# Reading the interface between a minibinder and ribosomal protein uS11

A tryptophan, the only one in small ribosomal subunit protein uS11, sits on a strand at the site examined here. Its broad indole ring lies among greasy side chains, polar loops and a short helical stretch. The binder facing it is a helical miniprotein of 82 residues.

Target sequence: MAKEIKKTLNTGRIYITASFNNTLVTITDQNGQVMFWGSTGLSGFKGARKSTPYAATTAIENAVKKAKEAGLTSVQVFIKGPGAGRDAVLGVVRSQGLKVTSLADISPMAHNGPRPSKRRKGK

Starting binder sequence: SEQEELKEKIRKFAERALKELKKNGDKKKAKRSLRRIKRMAKKLDLSEEDREDVNILLDGGIKSKYSDPIEQMFERIIEVLQ

Structure prediction before any mutation:
């Protein structure tokens, strides 16, 4: 029945930026094109910062709800930063009925075990 | 002040762009409007973190084939800058 196929995208990506001051979520299709977004605020225009555990959870829940209404069922999750949304994202996504097919942490990391690289072996 | 005038200019421009997008559905024009907003926003006094967040969201709208994120961006800009 044609009326049941109004949304064809079942798989997408969720990007979370979870800083101390802000939680930013974007939900994209598989090509990285944004479909929905949420944040604890667009604070850059006002200079305000709002990042609490409850605000982070709410921003994620609201964006995921919109994506579910558009037909999303499975997601890859990409997380940047140590903030309040980092630990909550999987719980929120799963509690709203989305399947998480992968999780990647894209936060900057220092590698400070400065052992000489094995490649220092001269030829 | 100059910053307040710039914020008001961005807000009014976003209102006009949103009205046009809802009226005629012209996503190409709406994306051009987002690009202009991005250029104006470079002149705002923002921290590095806030500037990165703003750029991520605006770029997401500019690159999207969907109208929803573009409308959401205009609506949020209007709300934040009132």
């Amino acid at each position: 029945m044609a009326k049941e196929i109004k949304k064809t995208l079942n798989t997408g990506r969720i990007y979370i930026t979870a800083s101390f001051n802000n939680t930013l979520v974007t939900i994209t299709d598989q090509n990285g094109q944004v479909m929905f977004w949420g944040s604890t605020g667009l604070s850059g225009f006002k200079g305000a910062r709002k990042s609490t555990p409850y605000a982070a959870t709410t921003a994620i829940e609201n964006a995921v709800k919109k994506a579910k209404e558009a037909g999303l069922t499975s997601v890859q999750v990409f997380i940047k930063g140590p903030g309040a949304g980092r630990d909550a994202v999987l719980g929120v996504v799963r509690s709203q009925g989305l399947k998480v097919t992968s999780l990647a942490d894209i936060s900057p990391m220092a590698h400070n075990g400065p052992r000489p690289s094995k490649r220092r072996k001269g030829k | 002040s100059e910053q307040e005038e710039l914020k008001e200019k961005i807000r009014k421009f976003a209102e006009r762009a949103l009205k046009e997008l809802k009226k005629n559905g012209d996503k190409k024009k709406a994306k051009r409007s987002l690009r202009r907003i991005k250029r104006m926003a470079k002149k705002l006094d923002l921290s590095e973190e806030d500037r990165e967040d703003v750029n991520i969201l605006l770029d997401g709208g500019i690159k999207s084939k969907y109208s929803d994120p573009i409308e959401q961006m205009f609506e949020r800009i209007i709300e934040v800058l009132q």

Every structure here, and every gain, loss or neutral effect, is a computational estimate rather than a measurement.

At the start, binder helices 3 and 4 cover that tryptophan, target Trp37, and nearby Leu42. The loop between these helices reaches target Asp29, Gln33 and Met35, while hydrophobic binder residues elsewhere gather around target Phe45. Each variant makes one change to the running best, initially the starting binder, and is compared with it.

## 1. I56A

With I56A in helix 3, the design is less likely to bind, by the model, so the start remains the running best. Binder Ile56 only grazes target Leu24, and the alanine variant cannot be placed reliably. So faint a contact does not readily explain the loss.

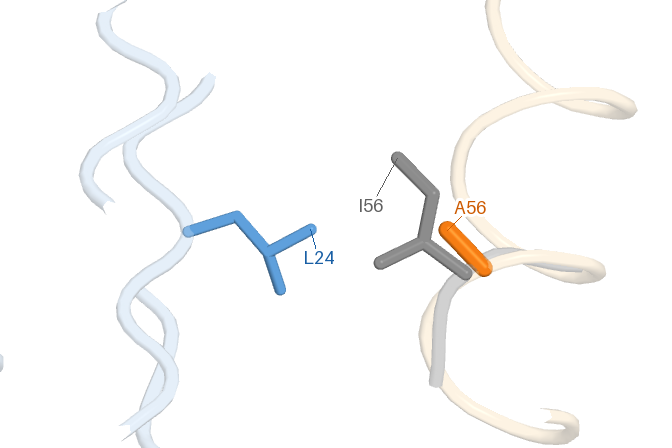
I56A overlaid on the earlier pose near target Leu24, with the old side chain gray, the new one orange and the target blue. Only one of the repeated predictions is pictured each time, with dashes for its possible hydrogen bonds; the text counts only contacts that most of the models share.

## 2. G60I

G60I, also in helix 3, makes the design far more likely to bind, by the model, and gives a new running best. Binder Gly60 hardly reaches target Val34, whereas isoleucine rests against both Leu24 and Val34. It probably fills space over these hydrophobic strand residues, and may also steady the helix. Elsewhere, binder Val54 and Leu57 gain contacts, while Lys7 and Glu49 lose hydrogen bonds.

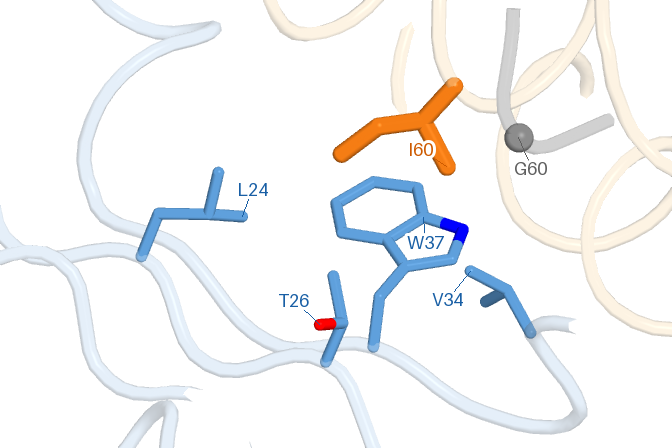
G60I beside target Leu24, Thr26, Val34 and Trp37.

## 3. Y66V

The loop change Y66V leaves the design far less likely to bind, by the model, and is dropped. Binder Tyr66 hydrogen-bonds to target Asp29 and lies against Gln33 and Met35. With valine, no dependable arrangement emerges, plausibly because it has neither the ring's reach nor its hydroxyl.

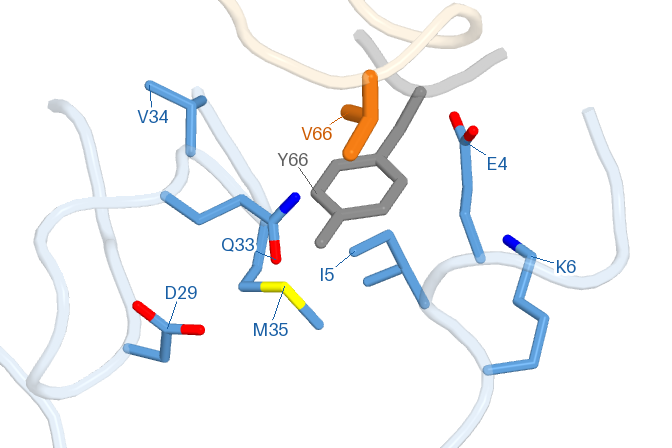
Y66V with nearby target residues, including Asp29, Gln33, Val34 and Met35.

## 4. K7F

After K7F in helix 1, the design is about as likely to bind as before, by the model, and lysine stays. Binder Lys7 only brushes target Phe45 and Lys46, while phenylalanine settles against both. Contacts shift elsewhere too, with binder Leu81 replacing Val80 against target Lys46. Added packing need not improve a prediction.

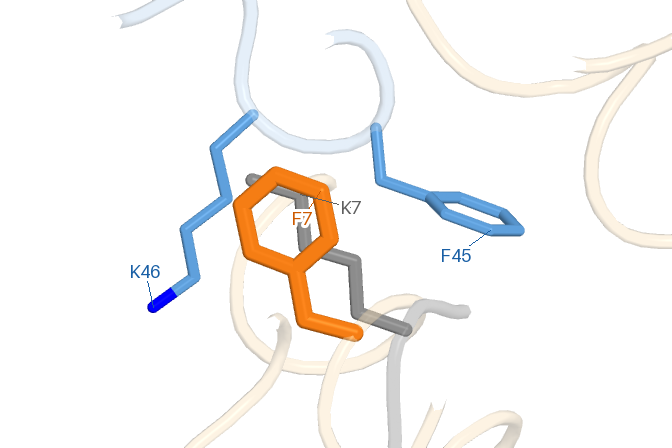
K7F next to target Phe45 and Lys46.

## 5. R76E

By the model, R76E in helix 4 yields a design far less likely to bind, so arginine is retained. Binder Arg76 lies against target Trp37, and the glutamate variant finds no trustworthy placement. Arginine's long chain and flat, positive tip suit an electron-rich aromatic ring. A shorter, negative side chain probably cannot substitute.

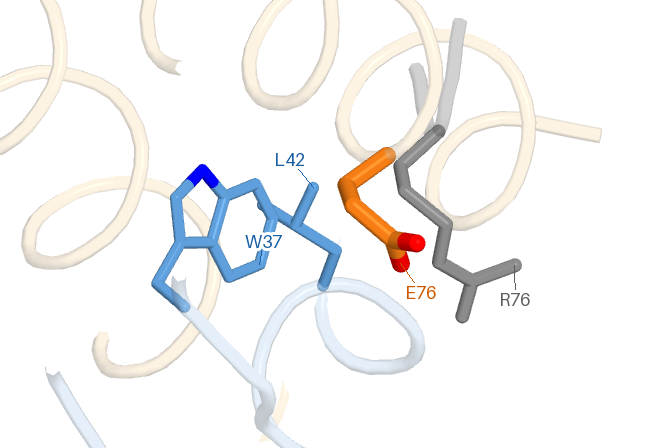
R76E overlaid on the earlier pose, with target Trp37 and Leu42.

## 6. L44R

L44R, in the loop before helix 3, is set aside because the variant is far less likely to bind, by the model. Binder Leu44 touches target Phe45, but with arginine the complex is too uncertain to interpret. A likely cause is the cost of bringing a charge into a hydrophobic cluster, which could also disturb the binder's fold.

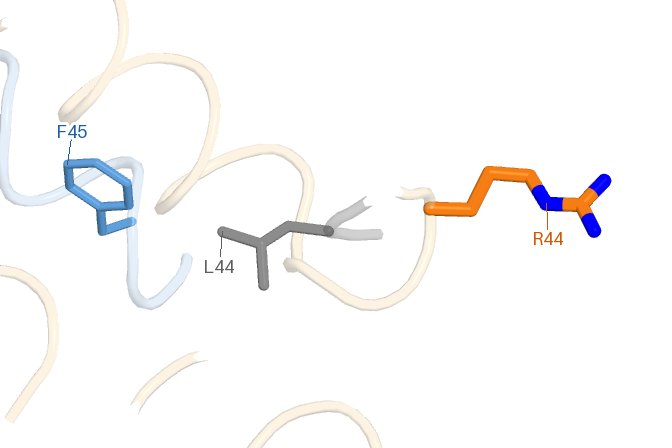
L44R superimposed on the earlier pose beside target Phe45.

## 7. D53T

The D53T variant is probably less likely to bind, by the model, and is not carried forward. In helix 3, both binder Asp53 and its threonine replacement contact target Asn22, and binder Ile60 gains contact with target Trp37. These contacts do not explain a decline, though threonine's branching near the backbone generally suits helices poorly.

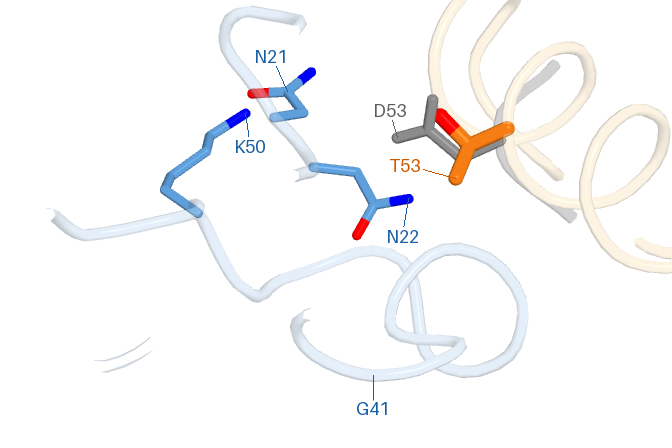
D53T among target Asn21, Asn22, Gly41 and Lys50.

## 8. I60Q

With I60Q, the design becomes far less likely to bind, by the model, and isoleucine stays. Glutamine keeps binder Ile60's contact with target Val34 but trades Leu24 for Trp37. Together with the glycine comparison, this suggests that occupying the space is insufficient: the patch seems to prefer a nonpolar side chain that reaches target Leu24.

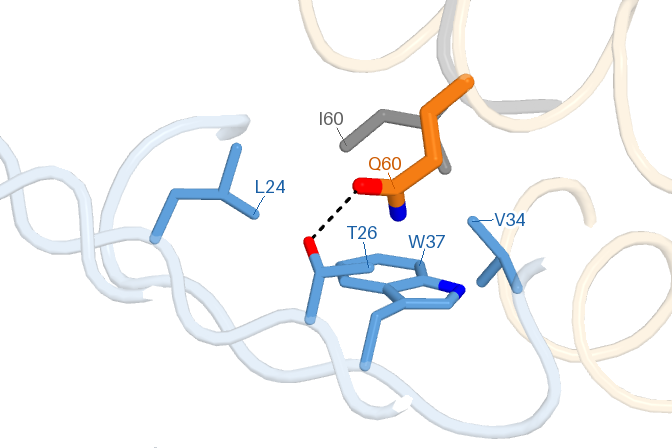
I60Q facing target Leu24, Thr26, Val34 and Trp37.

## 9. Y66L

Y66L produces a variant far less likely to bind, by the model, leaving the running best unchanged. Leucine retains binder Tyr66's contact with target Met35 but loses Gln33 and the hydrogen bond to Asp29. The binder also shifts, and its Leu44, Asp50 and Asp53 lose contacts while others form. Since both valine and leucine fall short, tyrosine's ring, hydroxyl or both appear to matter.

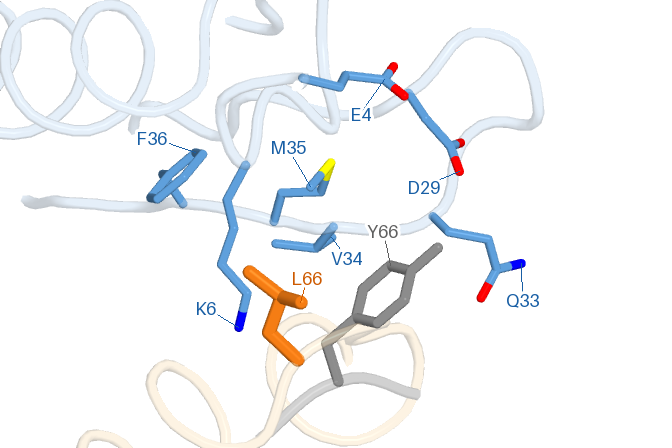
Y66L with surrounding target residues, including Asp29, Gln33, Met35 and Phe36.

## 10. D68S

D68S, near the beginning of helix 4, makes the design more likely to bind, by the model, and joins G60I in the running best. Binder Asp68 merely skims target Met35 and Phe36, whereas serine hydrogen-bonds to the Met35 backbone. A small, neutral hydroxyl may approach the strand more easily than a carboxylate. Binder Ile60 also gains contact with target Trp37, and binder Gln72 with target Lys66.

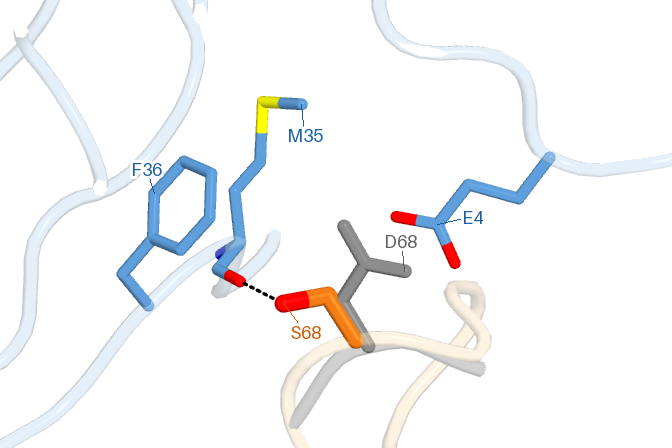
D68S alongside target Glu4, Met35 and Phe36.

## 11. S67Q

The model rates the S67Q variant about equally likely to bind, and serine is kept. Neither binder Ser67 nor glutamine holds a consistent contact with the target, which probably explains the indifference. Adjacent positions in helix 4 can have very different roles.

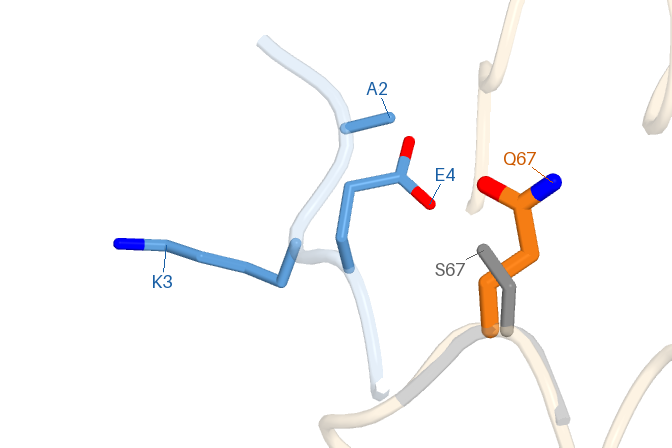
S67Q with target Ala2, Lys3 and Glu4.

## 12. L57A

Carrying L57A in helix 3, the design is far less likely to bind, by the model, and the change is discarded. Binder Leu57 nestles among target Trp37, Ser39, Gly41 and Leu42, while the alanine variant has no reliable docked position. Trimming leucine to a methyl group presumably leaves a hollow in the middle of the interface.

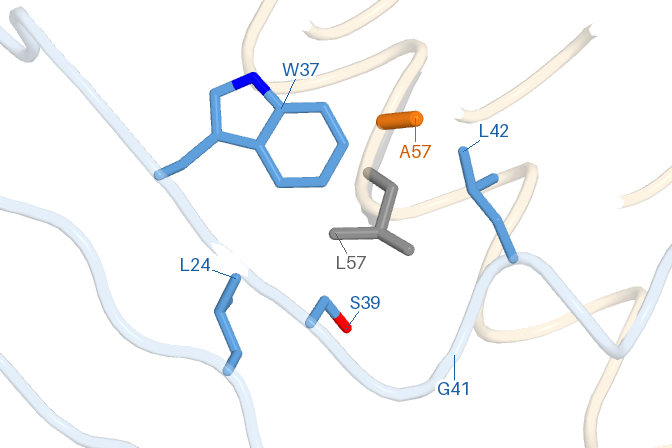
L57A overlaid on the earlier pose, with target Leu24, Trp37, Ser39, Gly41 and Leu42.

## 13. E49D

E49D leaves the design roughly as likely to bind, by the model, and is not adopted. Early in helix 3, binder Glu49 touches and hydrogen-bonds to target Asn21, which the shorter aspartate scarcely reaches. That bond may be worth little where water competes for it, or a regained bond from binder Lys7 to the target Phe45 backbone may compensate.

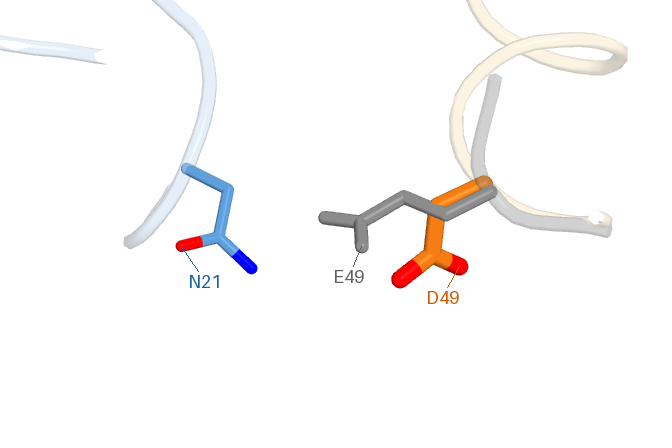
E49D near target Asn21.

## 14. L57F

By the model, the L57F variant is far less likely to bind, so leucine remains. Phenylalanine gives up binder Leu57's packing against target Trp37, Ser39 and Leu42, and only brushes Gly41. Although larger and still hydrophobic, the rigid ring apparently cannot settle where the branched leucine fits.

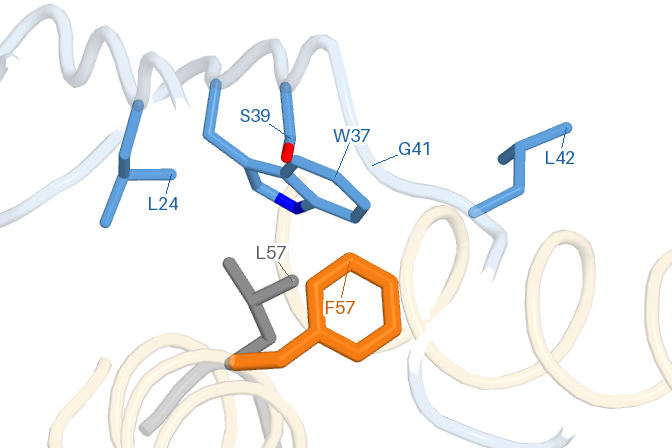
L57F amid target Leu24, Trp37, Ser39, Gly41 and Leu42.

## 15. L57Y

L57Y makes the design far less likely to bind, by the model, and the running best stands. Tyrosine keeps binder Leu57's contacts with target Ser39, Gly41 and Leu42, adds Leu24 and hydrogen-bonds to Ser39, but loses Trp37. Read alongside alanine and phenylalanine, this suggests that leucine's particular fit beside the tryptophan matters more than extra contacts.

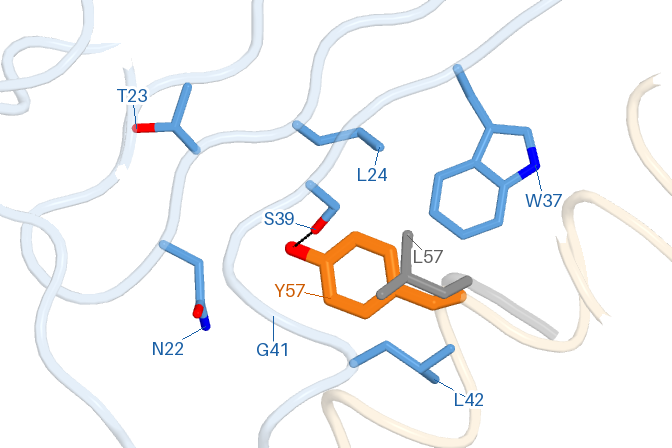
L57Y with neighbouring target residues, including Leu24, Trp37, Ser39, Gly41 and Leu42.

## 16. M73Q

With M73Q in helix 4, the design is far less likely to bind, by the model, and methionine is retained. Both binder Met73 and glutamine touch target Trp37, but a polar amide is probably harder to bury there than a greasy thioether. Farther away, binder Leu46 loses target Phe45, and binder Asp50 loses its salt bridge to target Arg49.

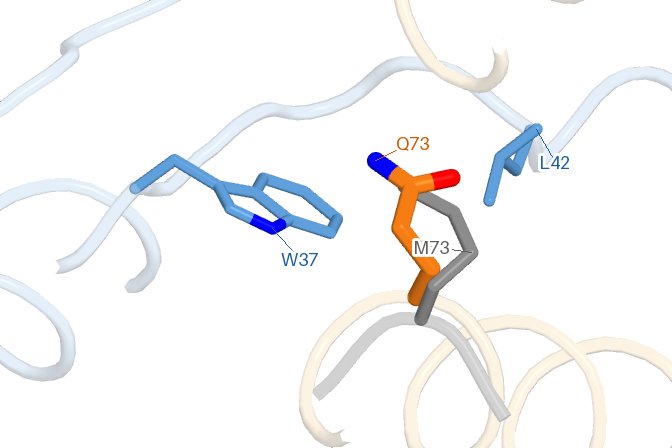
M73Q beside target Trp37 and Leu42.

## 17. V54L

V54L in helix 3 gives a design more likely to bind, by the model, and it becomes the running best. Binder Val54 contacts target Gly44 and Phe45, whereas leucine lies against Leu42. Binder Asp50 now touches target Leu42 and hydrogen-bonds to the target Gly44 backbone, while binder Asp53 bonds to target Asn22.

Some contacts disappear, including the salt bridge to target Arg49 and binder Leu44's packing against target Phe45. Leucine's longer reach and greater preference for helices may seat this segment better overall.

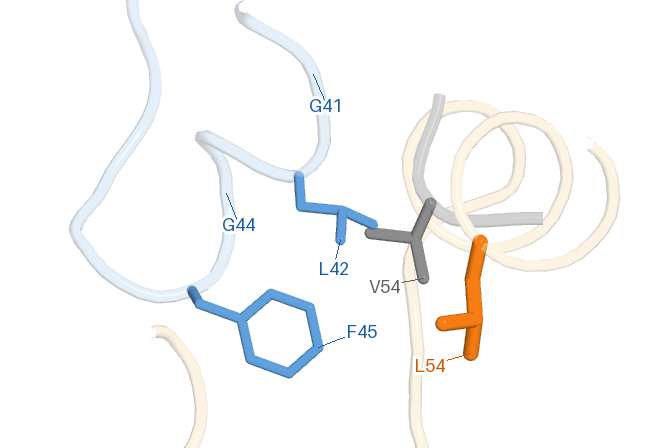
V54L with target Gly41, Leu42, Gly44 and Phe45.

## The resulting design

The best design overall carries V54L+G60I+D68S. By the model, it is far more likely to bind than the start, and its interface is predicted with confidence.

Final binder sequence: SEQEELKEKIRKFAERALKELKKNGDKKKAKRSLRRIKRMAKKLDLSEEDREDLNILLDIGIKSKYSSPIEQMFERIIEVLQ

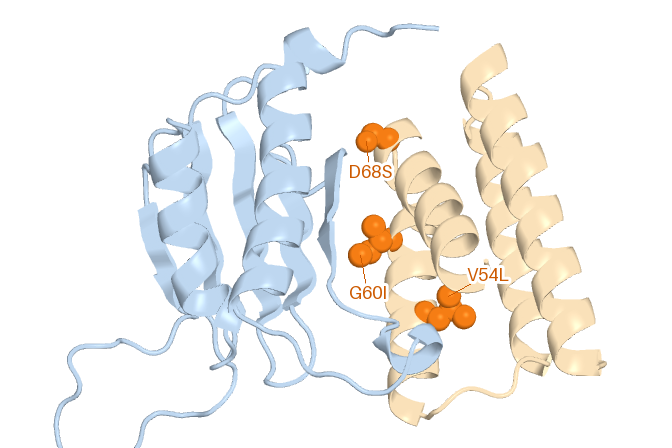
The whole final complex, with the target pale blue, the binder pale orange and side chains that differ from the start as orange spheres.

## What this target wants from a binder

The predictions favor a closely fitted, largely nonpolar surface around target Trp37. On the binder, that means leucine at 57, methionine at 73 and arginine at 76 against the ring. Isoleucine at 60 extends the cover to target Leu24 and Val34, and leucine at 54 meets target Leu42. Binder Leu46, Val80 and Leu81 contact target Phe45, though no variant tests them.

Around this core, the predictions favor well-placed hydroxyls: binder Tyr66 reaching target Asp29, and binder Ser68 meeting the target Met35 backbone. Aspartate is probably preferable to threonine at binder position 53, while positions 7, 49 and 67 tolerate the changes tried without benefit.

On the binder, the predictions argue against alanine at 56, alanine or aromatic rings at 57, glycine at 60, glutamine at 60 or 73, and shorter aliphatic residues at 66. They also disfavor arginine at 44 and a reversed charge at 76. Matching each patch in shape and polarity appears to matter more than simply adding contacts.